# Substitutions in a nanobody against an RNA ligase partner protein

Target, the RNA ligase partner protein from Bacteria candidate phyla: MENIILDTGVFVGQFFGKSPIESFNNFLSLIAKNKGHRFYMPPSVLEELKKFIDESDIGIKSLNVLRIKAPKKHELSVPAYFLYTFVTDMRKRIDKGLRIAENATRSDGKMDEIIKSLRATYREVMREGIIDSKEDVDLLLLAKELNGILVTADKGLTFWAQELGIPTLEPEEVKIRLTQVSGDR

Starting nanobody, numbered sequentially: QVQLVESGGGLVQPGGSLRLSCAASGFGFIIIAMGWYRQAPGKQRELVARFVSGGYTKYADSVKGRFTISGDNAKNTVYLQMNSLKPEDTAVYYCNALAFPEGGYTSSDEYWGQGTQVTVSS

Co-folded model of the target and the binder:
């Protein structure tokens, strides 16, 4: 029995359909008869997905095959290297953010334009990090808790999954795998 | 990064119509949803309508039947047709986009336009 951990990108990246709702429904249809795998999503990832799929369309039928589970954050262990690198990366982002704010105070021009530029530059810097959201952490921890396979196209998340000994699949690999092995074995 | 440009606001009499447009531009991102929020003086910003890639739409209850959101995926553009306008529709209307960085689909970033004023008065 393999545990599969799904990130938001599986559905919004349109690997299983032309829209998030189509991808979601097609994926659920693909896994409905799969007996060798359990499919999981953290609640934080589900809440992100609800921005793109109306909750009424998710339905009870979909939640019978897709397990929503938060990681047991108080019971899990990670290598100290992960914590060390995470803190280092966060401090680097904070320092860059401070420099961006300082540069904005030295800018001449309309305040609205300065604020728009500040927000744009700040967003870019915050996306340079390897781990940049609680969803990333929830996915890694849930996969580690369940000894599962993490499905993601995010290279930063894939790097940290490897550092934690978590196997990964790209979304296309899942589609091919489930299509080819949906038989008895 | 994503940049949003709104147009179509203005002054209109009660019962009138306006059409708002918002065009998104940028690279390194995939836009999955666009929509409109509004904020009247002294009130919190509220969702008016959202258009998701593939045609899914969502509306605030207060505008259902009067407002229609539509999108043009080829132009990364969303339109809000506002009919039967009321004085309580007076607000600054903000274009909003939810986008993912290319290669990173875990959580979306939210982008906002500068806003366009809609005023409904005699």
């Amino acid at each position: 029995m393999e545990n599969i951990i799904l990130d938001t990108g599986v559905f919004v990246g349109q690997f299983f359909g032309k829209s998030p709702i189509e991808s979601f429904n097609n994926f659920l249809s693909l896994i409905a008869k799969n007996k060798g795998h359990r499919f999981y999503m953290p609640p934080s990832v589900l809440e992100e997905l609800k921005k793109f799929i109306d909750e009424s369309d998710i339905g009870i039928k979909s939640l019978n095959v897709l397990r929503i589970k938060a990681p047991k954050k108080h019971e899990l262990s990670v290598p100290a290297y992960f914590l060390y690198t995470f803190v280092t990366d966060m401090r680097k982002r904070i320092d860059k953010g401070l420099r961006i704010a300082e540069n904005a105070t030295r800018s001449d021009g309309k305040m609205d334009e300065i604020i728009k530029s500040l927000r744009a530059t700040y967003r870019e810097v915050m996306r340079e990090g390897i781990i940049d959201s609680k969803e990333d952490v929830d996915l890694l921890l849930l996969a580690k808790e369940l000894n599962g396979i993490l499905v993601t196209a995010d290279k930063g998340l894939t790097f940290w999954a490897q550092e934690l000994g978590i196997p990964t699949l790209e979304p296309e690999e899942v589609k091919i795998r489930l299509t080819q092995v949906s038989g008895d074995r | 990064q994503v940049q949003l440009v709104e147009s179509g606001g203005g002054l209109v009499q009660p019962g009138g119509s306006l059409r708002l447009s918002c065009a998104a531009s940028g690279f390194g991102f995939i836009i999955i949803a666009m929509g409109w929020y509004r904020q009247a003086p002294g009130k919190q910003r509220e969702l008016v309508a959202r258009f998701v890639s593939g045609g899914y739409t969502k509306y605030a209850d207060s505008v259902k039947g009067r407002f229609t959101i539509s999108g043009d995926n080829a132009k990364n553009t969303v339109y809000l047709q506002m009919n039967s306008l009321k004085p309580e529709d007076t607000a600054v209307y903000y274009c909003n986009a939810l986008a993912f960085p290319e290669g990173g689909y875990t959580s979306s970033d939210e982008y906002w336009g500068q806003g366009t004023q809609v005023t409904v008065s005699s």

All structures and binding outcomes were predicted, and none was tested by experiment.

## F100→L

With F100→L in the binder, the predicted complex was far less stable than the starting one. F100, in CDR3, had rested against target V12 and F52, whereas the mutant could not be placed reliably. Leucine probably filled this hydrophobic patch less well.

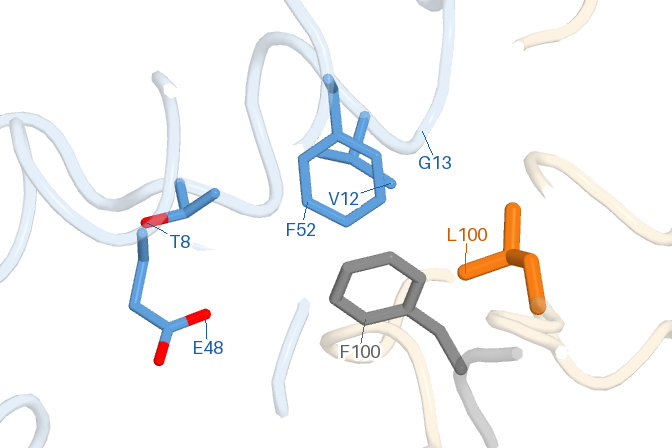
F100→L, with the old side chain gray, the new one orange, and target residues including V12 and F52 blue. Here and below, any dashes link polar atoms that lie close in one sampled model; only those that persist from model to model count as bonds in the text.

## L98→E

Against the running best, still the starting design, the L98→E mutant lost heavily on predicted affinity. Binder L98 had lain against target K51 and F52. No dependable structure emerged, but burying a carboxylate beside the ring plausibly cost more than the lysine could repay.

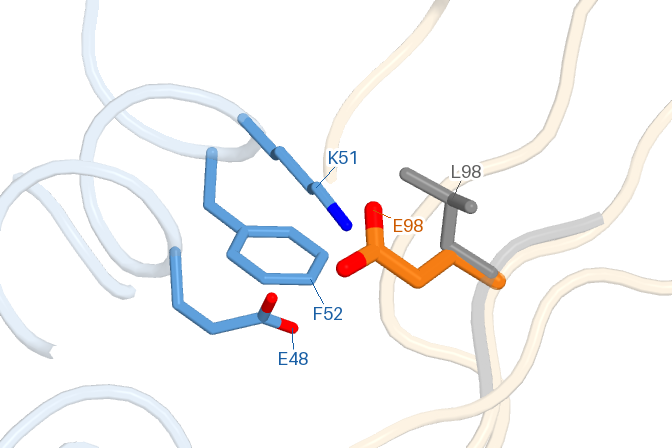
L98→E overlaid on the earlier pose, near target E48, K51 and F52.

## G103→D

On evaluation, G103→D was predicted to bind far more weakly than the running best. Binder G103 had grazed target A153, D154 and K155. The mutant's placement was uncertain; this part of CDR3 may have needed glycine's small size or flexibility.

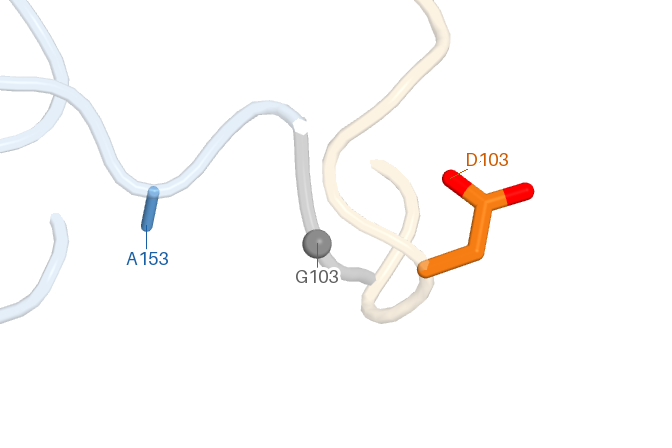
G103→D overlaid on the earlier pose, near target A153.

## L98→F

With L98→F, the binder was expected to bind more tightly. Phenylalanine kept leucine's partners, target K51 and F52, and presumably offered them a broader nonpolar face. This mutant became the running best.

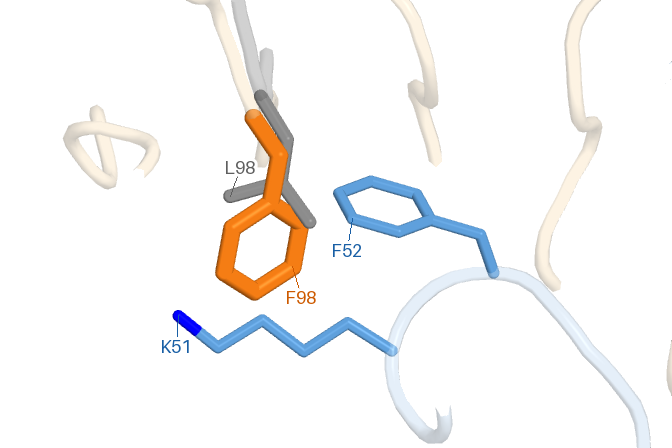
L98→F beside target K51 and F52.

## Y56→H + Y105→Q + D109→E

Calculations indicated that Y56→H + Y105→Q + D109→E strongly disfavored complex formation. Binder Y56 had hydrogen-bonded to target D54, binder Y105 had covered target G9, V12 and G13, and binder D109 had formed a salt bridge with target R127. No reliable arrangement remained, and no single substitution could be blamed.

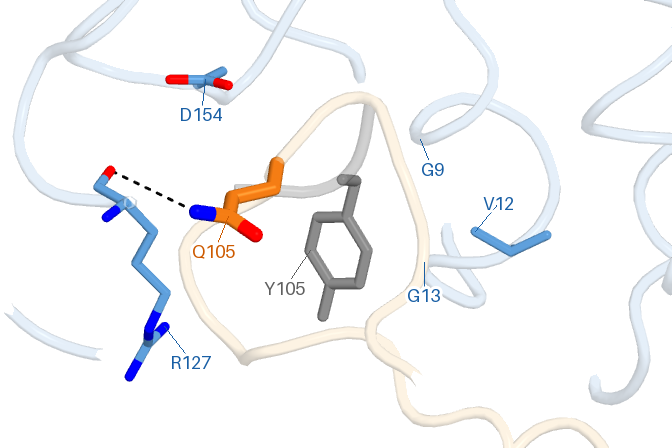
Y105→Q near target G9, V12 and G13.

## S108→A

S108→A was flagged for a possible large loss of predicted affinity. The hydroxyl of binder S108, in CDR3, had hydrogen-bonded to target E48 and K51. Alanine lacks that group, which may explain why the mutant found no clear binding position.

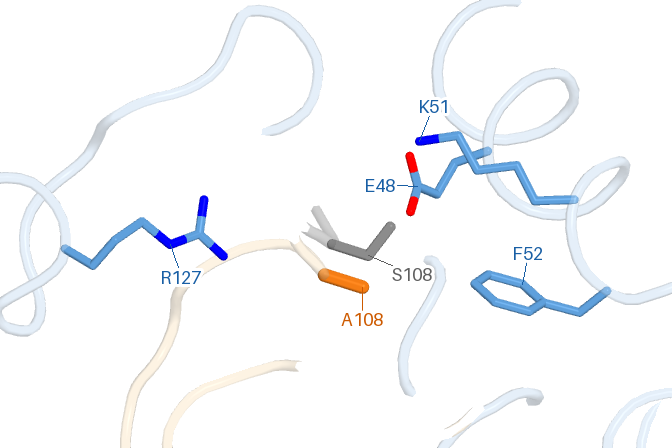
S108→A overlaid on the earlier pose, near target E48 and K51.

## F98→I + F100→W + S108→D

Once the binder acquired F98→I + F100→W + S108→D, the modelled complex was far less stable, and its geometry was doubtful. Both binder phenylalanines had contacted target F52. Reshaping them could have spoiled that fit, while aspartate could have repelled target E48.

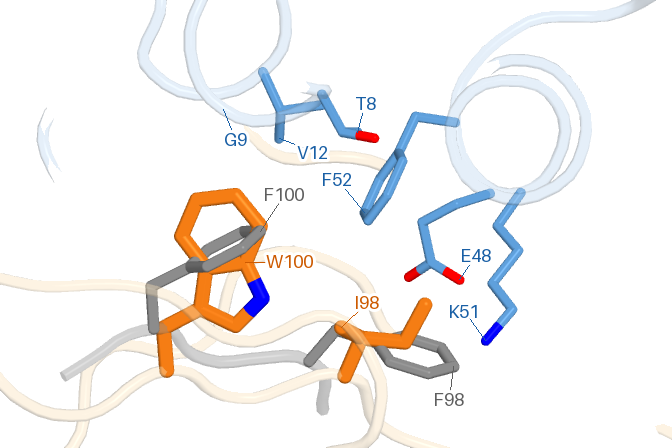
F98→I + F100→W near target V12, K51 and F52.

## V52→I + G54→D + G104→N

The V52→I + G54→D + G104→N mutant lost to the running best on computed affinity. Binder I52 reached target F52, and binder N104 hydrogen-bonded to target D132. However, the new aspartate approached the like charge of target E22, and binder S53 lost its hydrogen bond to target Q14. These costs may have outweighed the gains.

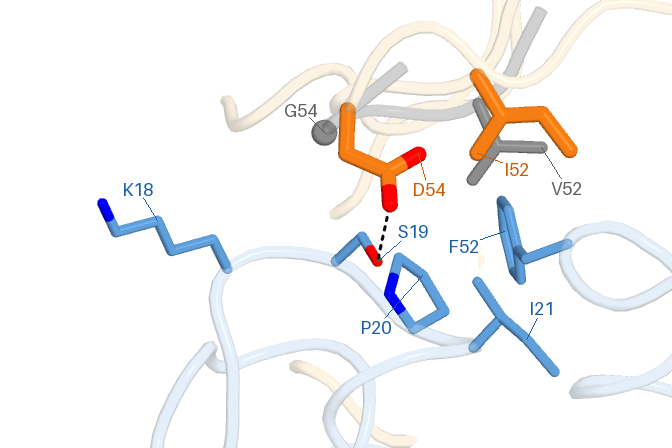
V52→I + G54→D near target S19, P20 and F52.

## S53→I

Evaluation of S53→I predicted much weaker binding than for the running best, with no trustworthy structure. This CDR2 substitution removed the hydroxyl that had bonded to target Q14, a loss that apparently went uncompensated in this background.

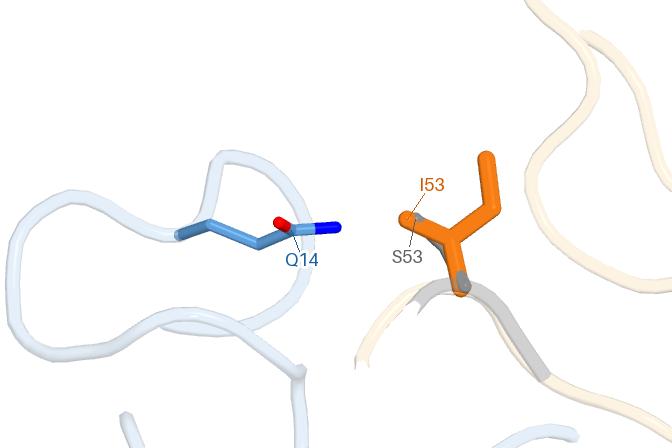
S53→I overlaid on the earlier pose, near target Q14.

## V52→F + G54→R + F98→Y

With V52→F + G54→R + F98→Y, the binder was expected to bind far less tightly. Binder V52 had touched target P20, and binder G54 had skimmed target K18 and S19. Crowding in CDR2 was plausible, as was a misplaced hydroxyl beside target F52, but the structure was too uncertain to decide.

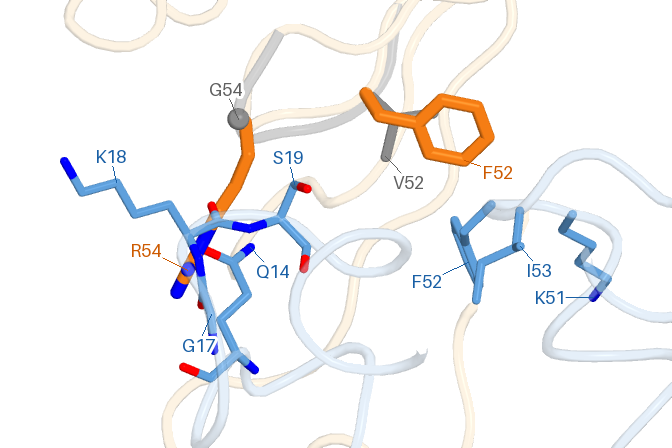
V52→F + G54→R overlaid on the earlier pose, near target K18, S19 and F52.

## G103→A

In the calculations, G103→A strongly disfavored complex formation, leaving no convincing placement. Since even a methyl group was costly here, the earlier aspartate result probably reflected space or backbone shape more than charge.

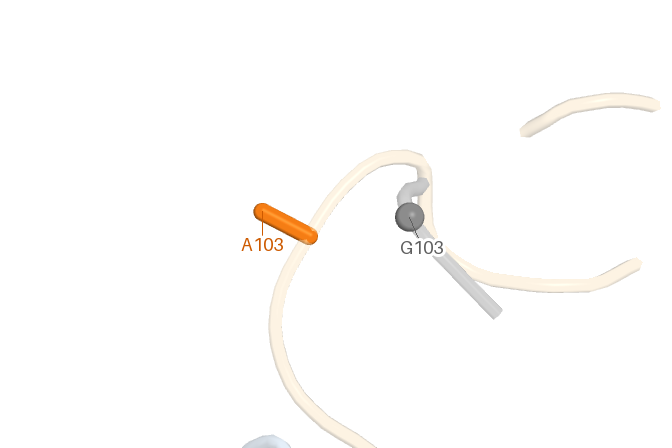
G103→A overlaid on the earlier pose, with no target residue close enough to draw.

## G54→D

G54→D alone raised a flag for a possible loss of predicted affinity. The aspartate met target S19, but the binder shifted. Despite new contacts elsewhere, binder S53, F100 and P101 parted from target Q14, F52 and R127, respectively, which was probably a poor exchange.

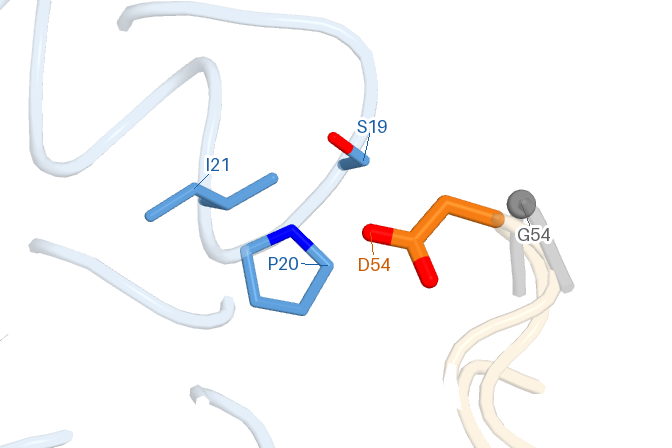
G54→D near target S19, P20 and I21, with the old binder overlaid on the new pose.

## Y105→R

When the binder acquired Y105→R, the predicted complex became less stable. Arginine formed a salt bridge with target D132 but lay near the positive target R127. Tyrosine's backbone hydrogen bond to target G9 and its packing over target G9, V12 and G13 vanished, and were likely worth more than the new ion pair.

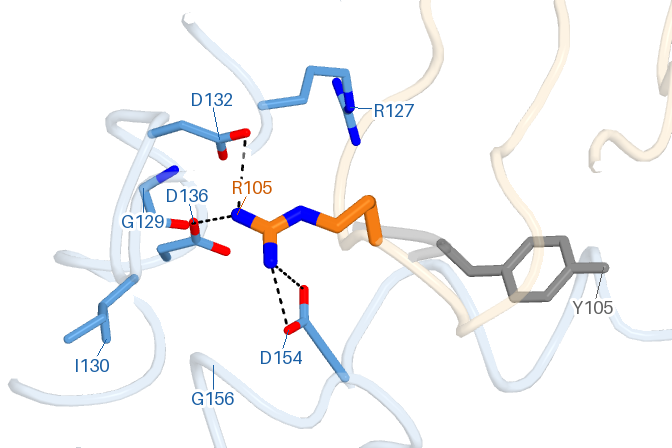
Y105→R near target R127, D132 and D154.

## V52→I + F98→L + S107→A

Against the running best, V52→I + F98→L + S107→A lost on predicted affinity. Binder I52 gained contact with target F52, but binder residue 98 lost target K51, and binder residue 107 lost its backbone hydrogen bond to target R127. Either loss could have contributed.

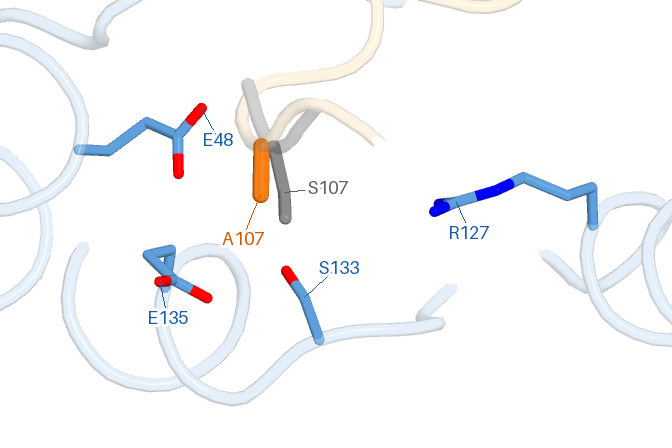
S107→A near target E48, R127, S133 and E135.

## Y56→G + P101→K + E110→V

When evaluated, Y56→G + P101→K + E110→V was predicted to bind far more weakly than the running best. No dependable model resulted. Glycine removed the side chain bonded to target D54, and lysine may have repelled target R127, against which the proline had rested.

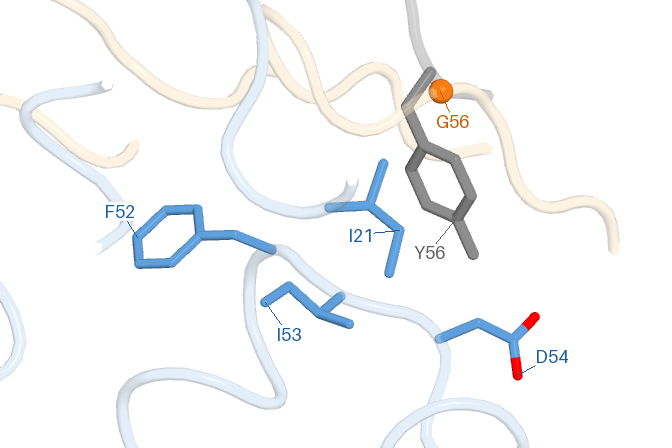
Y56→G overlaid on the earlier pose, near target F52, I53 and D54.

## G28→T + V52→L + F100→W

With G28→T + V52→L + F100→W, far looser binding was expected, and the binder's position was unresolved. Binder G28, in CDR1, had made no consistent contact. Tryptophan may have been too large for the site at target T8, V12 and F52, although it was never tested alone.

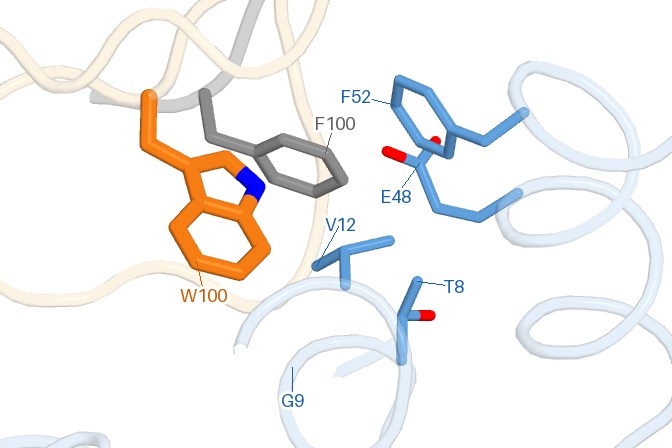
F100→W near target T8, V12 and F52.

## I30→R + E102→P + Y105→W

Calculations indicated that I30→R + E102→P + Y105→W favored complex formation, and all three were carried forward. Binder W105 preserved tyrosine's contacts, extended over target A153 and D154, and added a backbone hydrogen bond to the latter. Tryptophan was thus a plausible contributor, though not an isolated one. Binder R30 and P102 made no lasting target contact, but proline might have stiffened CDR3.

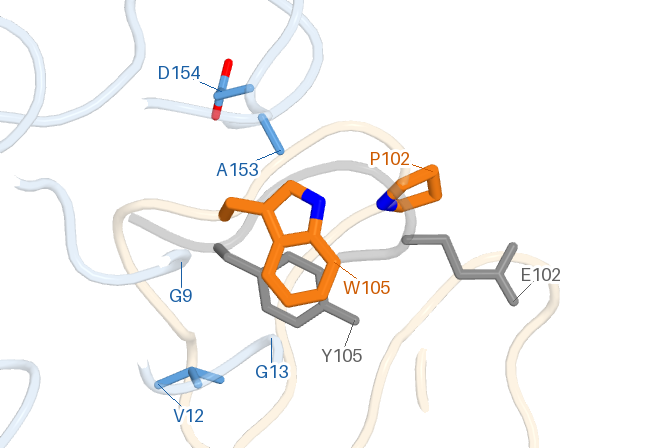
E102→P + Y105→W near target G9, V12, G13, A153 and D154.

## S53→I + F98→L + G104→H

S53→I + F98→L + G104→H was flagged for a possible gain in predicted affinity and became the running best. Binder H104 lay against target R127 and hydrogen-bonded to its backbone and to target D132. Binder I53 exchanged the bond to target Q14 for packing against target P20, while binder L98 still touched target K51 and F52. S53→I alone had fared badly, and leucine had trailed phenylalanine at 98, so histidine or the altered background probably compensated.

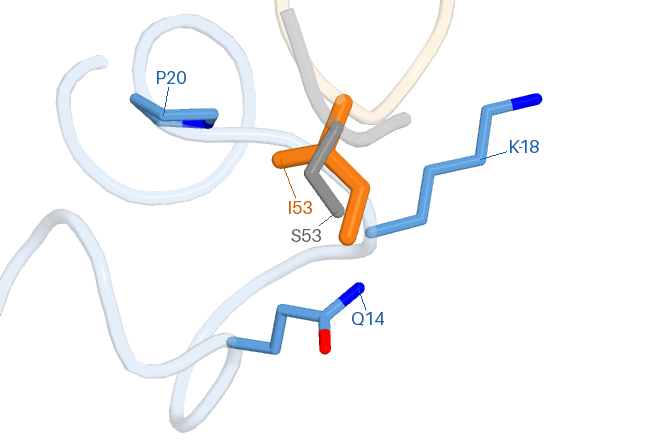
S53→I near target Q14, K18 and P20.

## What the target wants from a binder

The best design overall, predicted to bind far better than the start, carried I30→R + S53→I + E102→P + G104→H + Y105→W: QVQLVESGGGLVQPGGSLRLSCAASGFGFRIIAMGWYRQAPGKQRELVARFVIGGYTKYADSVKGRFTISGDNAKNTVYLQMNSLKPEDTAVYYCNALAFPPGHWTSSDEYWGQGTQVTVSS

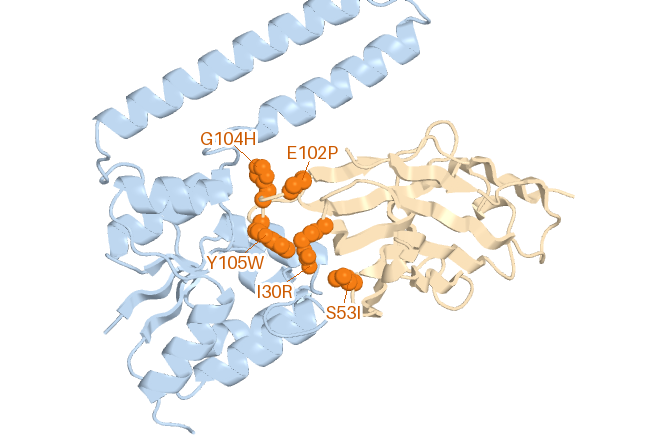
The final complex, with the target pale blue, the binder pale orange and side chains differing from the start as orange spheres.

The predictions favored an interface carried mainly by CDR3. Around target V12, K51 and F52, they preferred nonpolar binder residues: phenylalanine at 100 and leucine or phenylalanine at 98. Binder position 105 suited an aromatic ring over target G9, V12 and G13, position 103 suited glycine, and position 108 suited serine, whose hydroxyl reached target E48.

The best design also paired binder H104 with target D132, binder D109 with target R127, and binder Y56 with target D54, although none of these binder positions was varied alone.

The predictions disfavored acidic residues at binder positions 54 and 98, arginine at 105, even a small side chain at 103, and removal of the hydroxyl at 108. Isoleucine at 53 was tolerated only in company with other substitutions, so its value appeared to depend on the rest of the binder.